# Reading an interface: a minibinder against PemK

Our target was the growth inhibitor PemK from Actinomycetes, and our starting point was a helical minibinder of 93 residues.

The target sequence: MNRGEIWTVAGSVYATKPRPAVIVQDDLFDATTSVTVAPISSALLDAPLMRIRIAGGDGRLSGLDHDSDVMIDKLTTVRRSNVHARVGRLTAEQVVEVERAMMAFLGLAR

The starting binder: MKEMLKKVKKLLKKLKKNPSAKNIFKTQYHLKDLAFHMIKSAKSEEEKQALLKADEKAHKRFVLAIAKGDDKSKKKFKKVVKKNLKLMKKILQ

Predicted starting complex, target first:
């Protein structure tokens, strides 16, 4: 389980049904019992820096059925035991975009 | 993009004088912001891959500089910022 990978998350307070999320925690912190993720939603919202659009469909690196948004405004920490199946991953370009958006959203550029 | 490059150069000078966590975060954000825009406007796949690799290395050094906070890790971060700026300057010429 590495940063930029898309996994299903279920059984946490956040989600009762399996839902995709991208791992946004740095791989340096791989010994923690919890992991921080950005949830993914097919309910699209045009909100740059809060929502990062990723492509879905057959053969896409994301492994998603539909175009979806990575939700930067809903970062969530879950137990690693609630992270189940790897669905796919972000492109390297999308990782840069997500990292930029998180720094801006969390006010770390001030 | 040349104005963004000048911004990162100014931040690197400030970081050399005061290597605080705040200045490390600010330098990394503006370096990544410049990288983001250059990657989206890259003229070739080779140029894009060079920028992606440079950003990955800068990000690794950034995390280590924050996590360790020692002079050695901060010096390595400053060096990778300088290397990324050299690449970006060459691309923008």
């Amino acid at each position: 389980m590495n940063r930029g990978e898309i996994w299903t998350v279920a059984g946490s307070v956040y989600a009762t049904k399996p839902r995709p999320a991208v791992i946004v925690q740095d791989d340096l912190f791989d010994a923690t019992t919890s992991v921080t993720v950005a949830p993914i939603s097919s309910a699209l919202l045009d909100a740059p820096l809060m929502r990062i659009r990723i492509a879905g469909g057959d053969g896409r690196l994301s492994g998603l059925d539909h175009d979806s948004d990575v939700m930067i405004d809903k970062l969530t920490t879950v137990r690693r035991s609630n992270v189940h199946a790897r669905v796919g991953r972000l492109t390297a370009e999308q990782v840069v975009e997500v990292e930029r958006a998180m720094m801006a959203f969390l006010g770390l550029a001030r | 993009m040349k104005e963004m490059l000048k911004k990162v150069k100014k931040l690197l000078k400030k970081l050399k004088k005061n290597p605080s966590a705040k200045n490390i975060f600010k330098t990394q954000y503006h370096l990544k912001d410049l990288a983001f825009h250059m990657i989206k406007s890259a003229k070739s796949e080779e140029e894009k891959q060079a920028l992606l690799k440079a950003d990955e290395k800068a990000h690794k050094r950034f995390v280590l500089a924050i996590a360790k906070g020692d002079d050695k890790s901060k010096k390595k971060f400053k060096k990778v910022v300088k290397k990324n700026l050299k690449l970006m300057k060459k691309i923008l010429q």

The site ran along a PemK helix from Ala92 to Ala104, where the charged Glu93, Glu97, Glu99 and Arg100 lay among the nonpolar Val96 and Met103. It also took in the target's tail, Leu108 to Arg110, and its loop residues Arg3, Asp26, Leu28 and Phe29. The binder faced this surface with its second and third helices.

Every structure here was predicted, and every binding outcome was computed from those structures rather than measured. A script chose the edits and applied them to the running best, initially the starting binder.

## 1. Y29K, D33N and F62M

We begin on binder helix 2, where Tyr29 lay against the target's Met103, Ala104 and Ala109, and Asp33 formed a salt bridge with its Arg100. Phe62, on helix 3, grazed target Met103.

Relative to the running best, these edits greatly weakened the predicted association. The binder could not be placed reliably. Losing an aromatic surface and a charge pair together was a plausible cause.

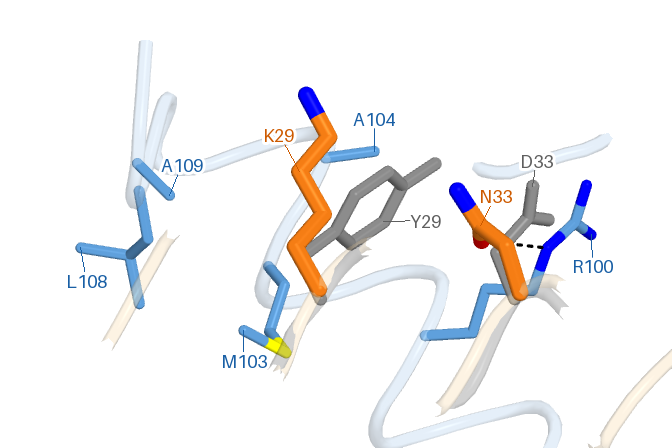
Y29K and D33N near target Arg100, Met103, Ala104 and Ala109, with old side chains in gray, new ones in orange and target residues in blue. The close-ups each come from a single predicted structure, whose polar contacts are dashed; the text follows the consensus of the predictions, so the two can differ.

## 2. D33E, K48R and D55L

The binder's Asp33 paired with target Arg100. On helix 3, Lys48 paired with target Glu93, while Asp55 sat near the like charge of target Glu99.

When these edits were introduced, the modelled complex was much weaker, with no dependable arrangement. Two edits preserved charge, but salt bridges also depend on reach and geometry, which may have mattered here.

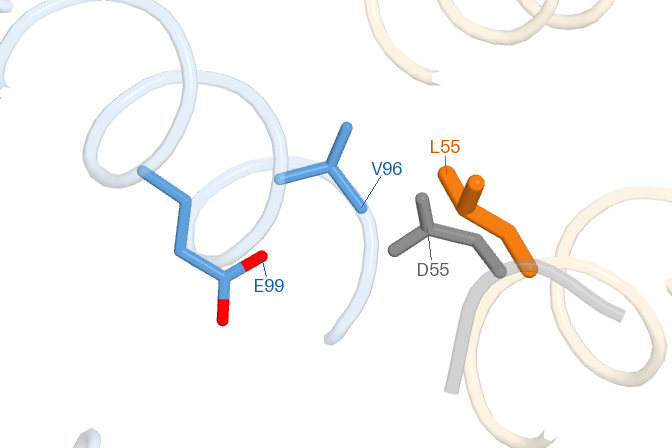
D55L beside target Val96 and Glu99.

## 3. K22R, K40G and L52D

On helix 2, Lys22 brushed target Arg110 and Lys40 had no regular partner. Leu52, on helix 3, rested on the target's Ala92 and Glu93.

Under these edits, predicted affinity fell sharply, and the binder's position became uncertain. One suspect was Asp52, which would have put a negative charge beside target Glu93.

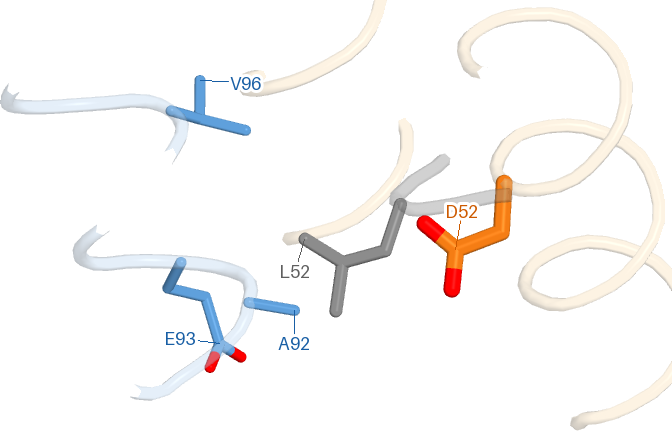
L52D with target Ala92, Glu93 and Val96.

## 4. H59Q

Here a single edit changed His59, which leaned from helix 3 against target Glu99.

Relative to the running best, H59Q strengthened the predicted association, and this design became the running best. Gln59 kept the same partner, so the contacts alone did not explain the gain. Perhaps a flexible, hydrogen-bonding amide fitted beside the carboxylate more easily than a ring.

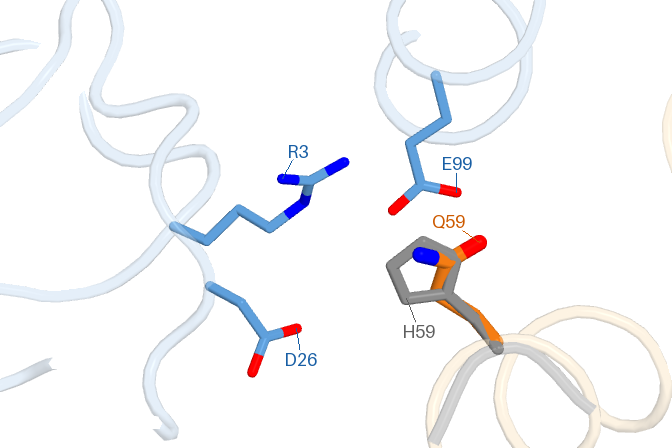
H59Q with target Arg3, Asp26 and Glu99.

## 5. D33E, F36Q and A67R

The binder's Asp33 and Phe36 both met target Arg100, and Phe36 also covered target Glu97. Ala67, on helix 3, just reached the target's Leu28 and Phe29.

With these edits in place, the computed complex was far weaker and lacked a trustworthy geometry. An aromatic ring can lie along the carbon stems of charged residues, and glutamine may have done that poorly, though either other edit could have contributed.

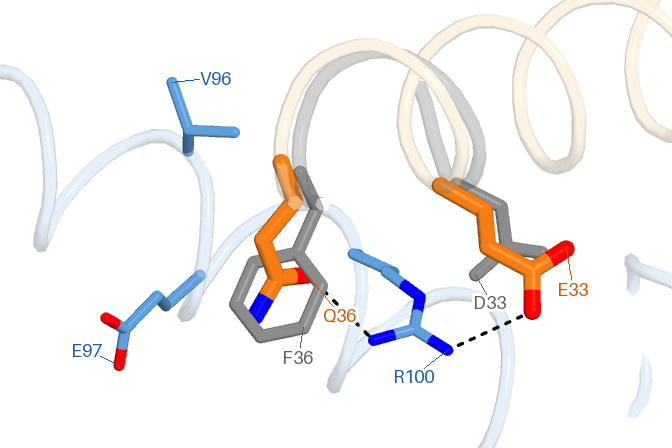
F36Q and D33E near target Val96, Glu97 and Arg100.

## 6. F25I, A35I and H37L

All three positions lay on helix 2. Phe25 pressed against target Leu108, Ala35 had no consistent target contact, and His37 skimmed target Arg100.

Under these edits, expected affinity dropped steeply. Ile25 only grazed the target's Met103 and Leu108, while Ile35 and Leu37 found no lasting partners, although binder Phe36 gained target Val96. The shorter, branched isoleucine probably lacked the reach of Phe25.

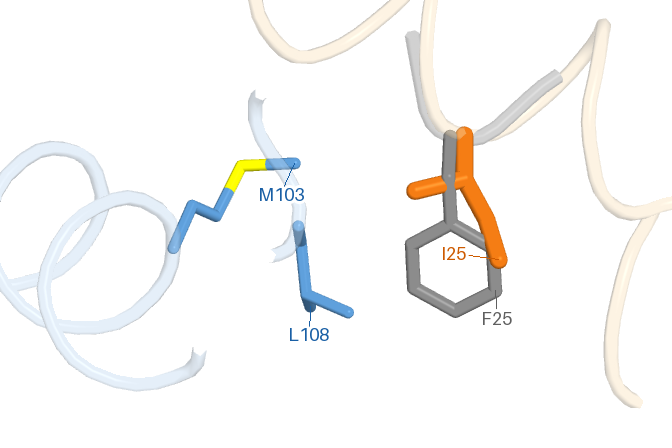
F25I beside target Met103 and Leu108.

## 7. K26R, Y29F and K78M

The binder's Lys26 lay against target Arg110, and Tyr29 covered target Met103, Ala104 and Ala109. Lys78, on helix 4, had no stable contact with PemK.

Relative to the running best, these edits left the predicted association about the same, and they were not kept. Arg26 stayed against target Arg110 and added a hydrogen bond to its backbone. Phe29 retained the tyrosine's partners, suggesting that the ring mattered more than the hydroxyl.

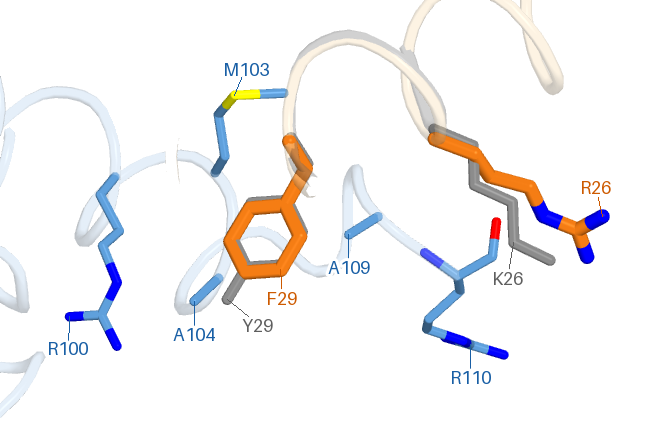
Y29F and K26R with target Met103, Ala104, Ala109 and Arg110.

## 8. D33W, F36N and D55W

Recall that binder Asp33 paired with target Arg100, while Phe36 lay across target Glu97 and Arg100. Binder Asp55 touched target Val96, close to Glu99.

When these edits were introduced, the predicted complex was much weaker, and no clear placement emerged. Two bulky tryptophans might have crowded the target helix just as the salt bridge and the phenyl ring were removed.

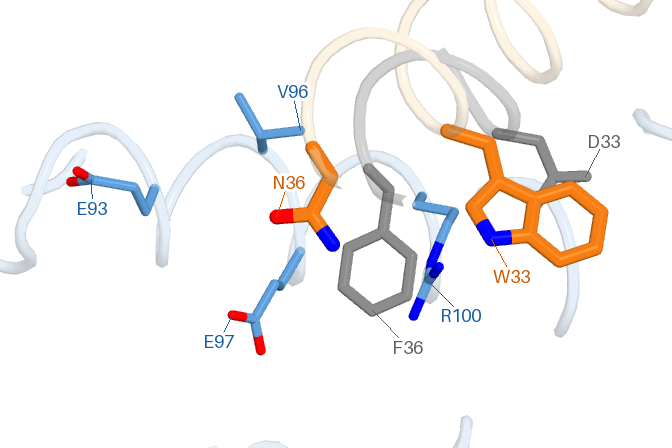
F36N and D33W near target Glu93, Val96, Glu97 and Arg100.

## 9. K22R, K53R and A67V

The binder's Lys22 lightly touched target Arg110. On helix 3, Lys53 had no regular partner, and Ala67 barely reached the target's Leu28 and Phe29.

Under these edits, predicted affinity went up, and all three were carried forward. Val67 settled against target Leu28, which binder Val63 relinquished, while neither arginine gained a contact. A larger nonpolar group reaching that loop was the likeliest explanation, although A67V was never tried alone.

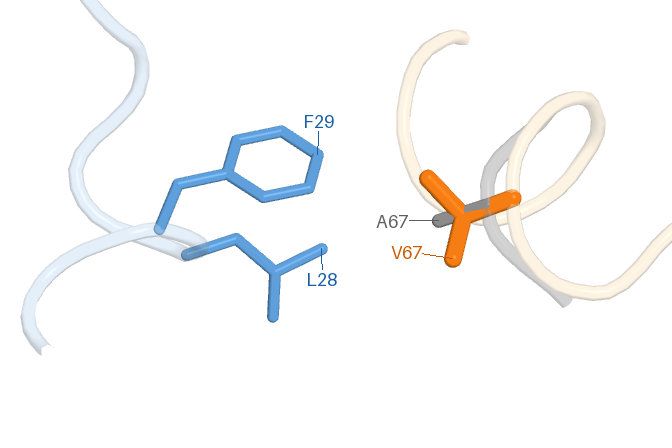
A67V beside target Leu28 and Phe29.

## 10. K26E, Q28M and D33W

Back on helix 2, Lys26 now skimmed the target's tail from Leu108 to Arg110. Gln28 rested on target Met103, and Asp33 bridged to target Arg100.

Relative to the running best, these edits severely weakened the modelled association, leaving no reliable contacts to inspect. Tryptophan could not have replaced the charge pair, which may account for part of the loss.

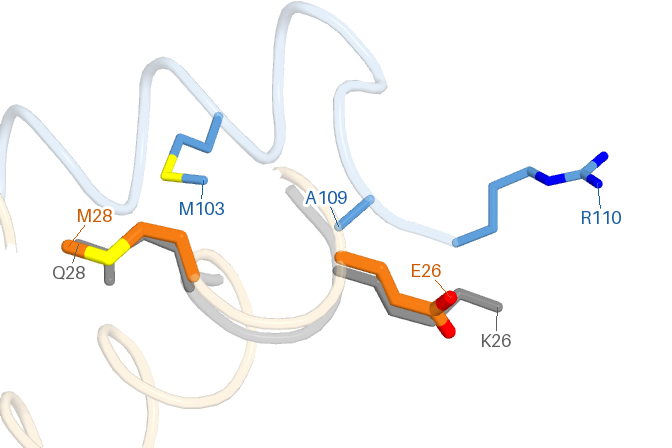
K26E and Q28M with target Met103, Ala109 and Arg110.

## 11. Y29R, D33A and H37N

The binder's Tyr29 occupied the target patch of Met103, Ala104 and Ala109. Asp33 paired with target Arg100, which binder His37 also brushed.

Once these edits were made, the computed complex was far weaker. Arg29 kept target Met103 and Ala109 and hydrogen-bonded to the backbone of Leu108, but lost Ala104. Ala33 scarcely reached target Arg100, and Asn37 had no steady partner.

Elsewhere, binder Phe25 and Lys26 gained target Ala109, and Val63 regained target Leu28, while Gln28 left target Met103 and Asp55 left target Val96. Apparently the new contacts could not repay the loss of the ring and the salt bridge.

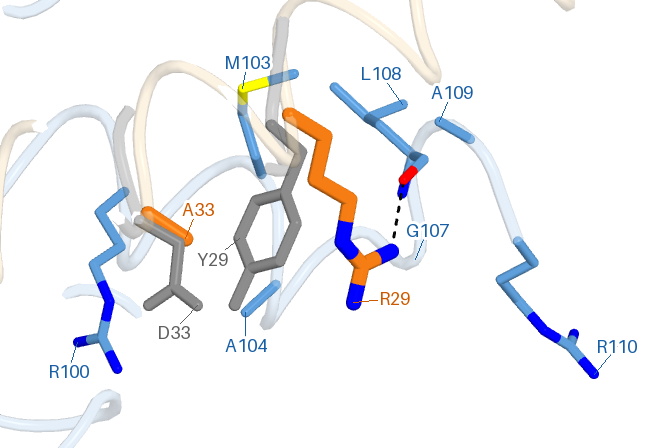
Y29R and D33A near target Arg100, Met103, Ala104, Leu108 and Ala109.

## 12. K32Q

Lys32, on helix 2, stretched along the target's Glu99 and Arg100 and formed a salt bridge with the glutamate.

Under K32Q, predicted affinity went down sharply, and the binder had no well-defined position. Because this edit came alone, we can assign it the loss. Glutamine is polar but neutral, so the positive charge facing target Glu99 was probably what mattered.

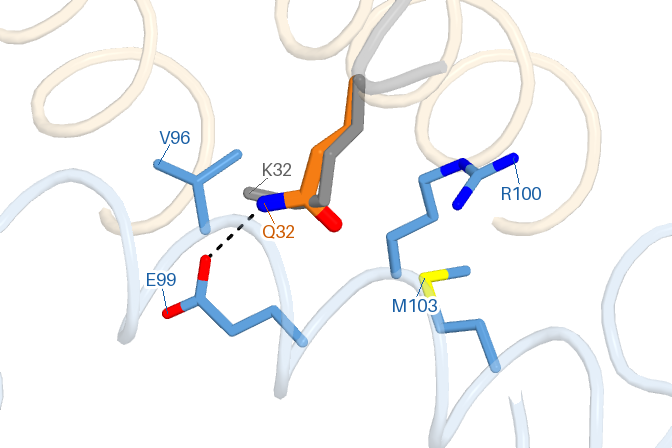
K32Q with target Val96, Glu99, Arg100 and Met103.

## 13. V8A, K26I and E56R

Neither Val8 on helix 1 nor Glu56 on helix 3 touched PemK consistently, and binder Lys26 only brushed its tail.

Relative to the running best, these edits strengthened the predicted association, and all were kept. Arg56 formed a salt bridge with target Glu99, and both Ile26 and binder Arg22 lay against target Arg110. Ala8 remained without a partner. Replacing an acid with a base near a glutamate plausibly helped, as might the closer fit at the tail, but their effects could not be separated.

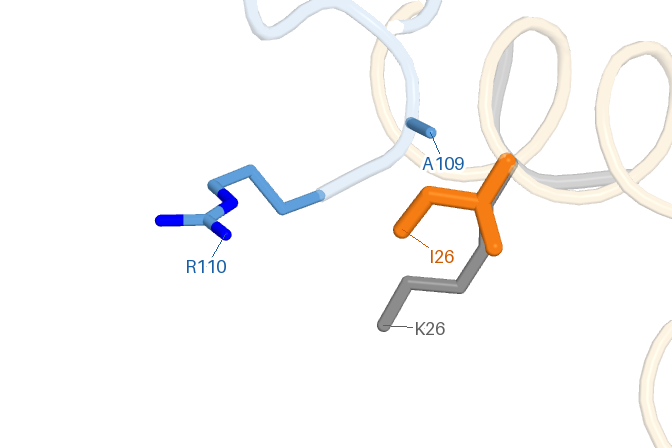
K26I beside target Ala109 and Arg110.

## 14. Y29W, K32R and F36K

All three binder residues now touched target Arg100. Tyr29 also met target Met103, Ala104 and Ala109, Lys32 paired with target Glu99, and Phe36 covered target Glu97.

When these edits were introduced, the modelled complex was much weaker, with no convincing arrangement. Lys36 may have been repelled by target Arg100, or the larger side chains at 29 and 32 may have fitted poorly.

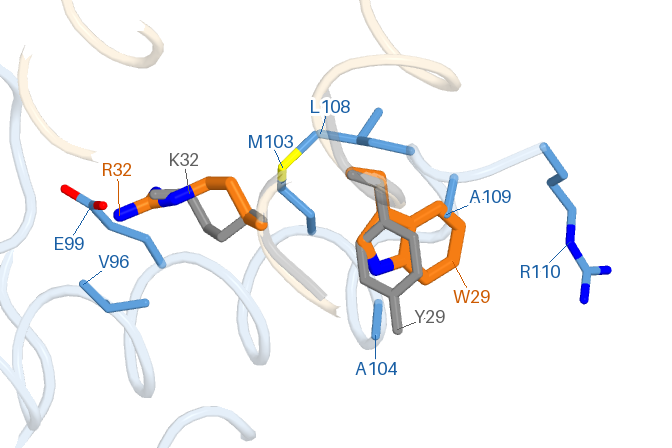
Y29W and K32R, laid onto the earlier design's pose, near target Glu99, Met103, Ala104 and Ala109.

## 15. F25Y, I26D and K32R

The binder's Phe25 and Ile26 rested on target Leu108 and Arg110 respectively, while Lys32 bridged to target Glu99.

Under these edits, computed affinity fell a long way, and the binding geometry was unresolved. K32R had now appeared in two large losses, hinting that shape mattered there as well as charge. Still, adding polar groups against the target's tail could also have been responsible.

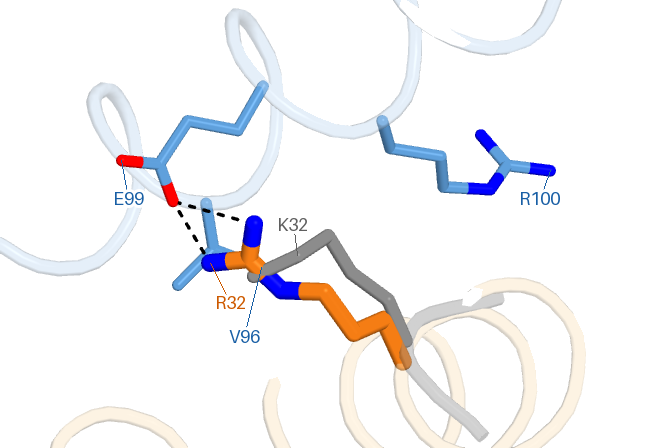
K32R with target Val96, Glu99 and Arg100.

## 16. H30W

His30, on helix 2, made only glancing contact with target Ala109.

Relative to the running best, H30W did not appreciably alter the predicted association, and it was not retained. Trp30 touched the same alanine just as lightly, and binder Arg22 slipped from target Arg110. At this edge, the bigger ring seemingly found little to cover.

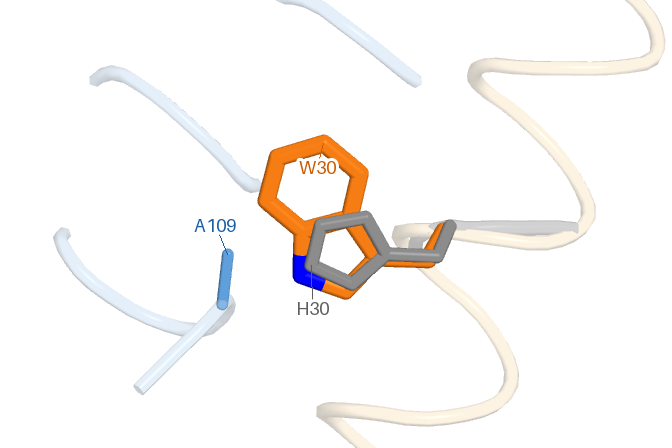
H30W beside target Ala109.

## 17. L52K

Leu52, on helix 3, sat against the target's Ala92 and Glu93.

When L52K was introduced, the predicted complex was far weaker. Lys52 kept both partners but formed no salt bridge, while binder Ile39 lost its packing against target Val96 and Lys48 its packing against target Glu93. Recall that aspartate here also accompanied a large loss. Leucine probably supported the neighbouring side chains in a way that neither charge could.

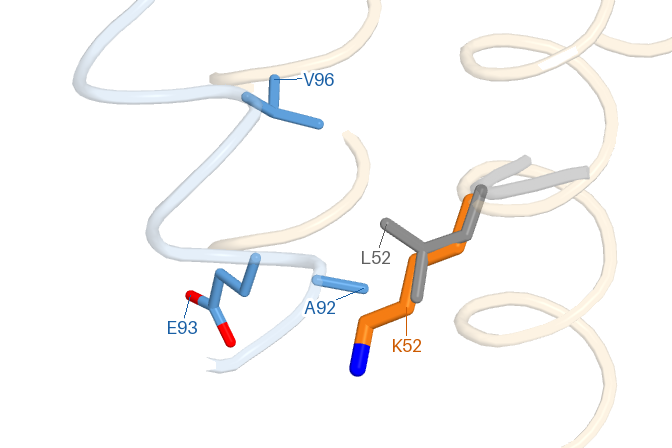
L52K with target Ala92, Glu93 and Val96.

## What the target asked of a binder

The overall best was design 13, carrying V8A, K22R, K26I, K53R, E56R, H59Q and A67V. Its predicted binding was far better than that of the start, and its interface was modelled with confidence.

Its sequence: MKEMLKKAKKLLKKLKKNPSARNIFITQYHLKDLAFHMIKSAKSEEEKQALLRADRKAQKRFVLAIVKGDDKSKKKFKKVVKKNLKLMKKILQ

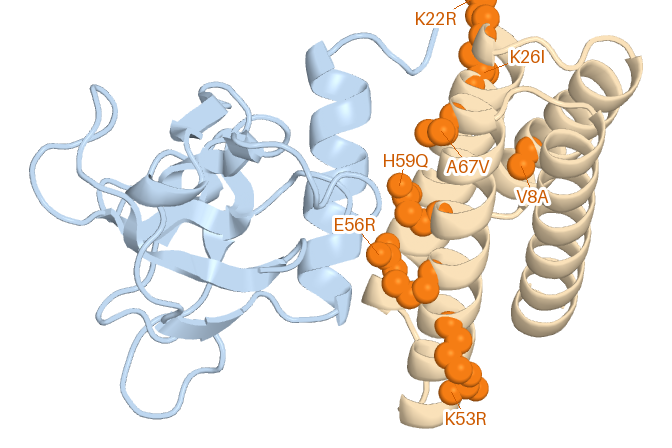
The whole final complex, with the target in pale blue, the binder in pale orange and side chains that differ from the start as orange spheres.

So what should we take away? The predictions favored matching the charges along PemK's helix: binder Lys32 and Arg56 against target Glu99, with Gln59 alongside, Asp33 against target Arg100, and Lys48 against target Glu93. Single edits supported Lys32 and Gln59. Every design that changed Asp33 fared much worse, though always with other edits present.

Around those pairs, the predictions favored aromatic rings at binder positions 25, 29 and 36, covering the target's Leu108, its Met103 patch and its Glu97 and Arg100. They favored leucine at 52 and, less certainly, branched nonpolar residues at 26 and 67. They went against neutralizing Lys32, putting a charge at 52 even beside a target glutamate, and combinations that traded those rings for smaller or charged side chains.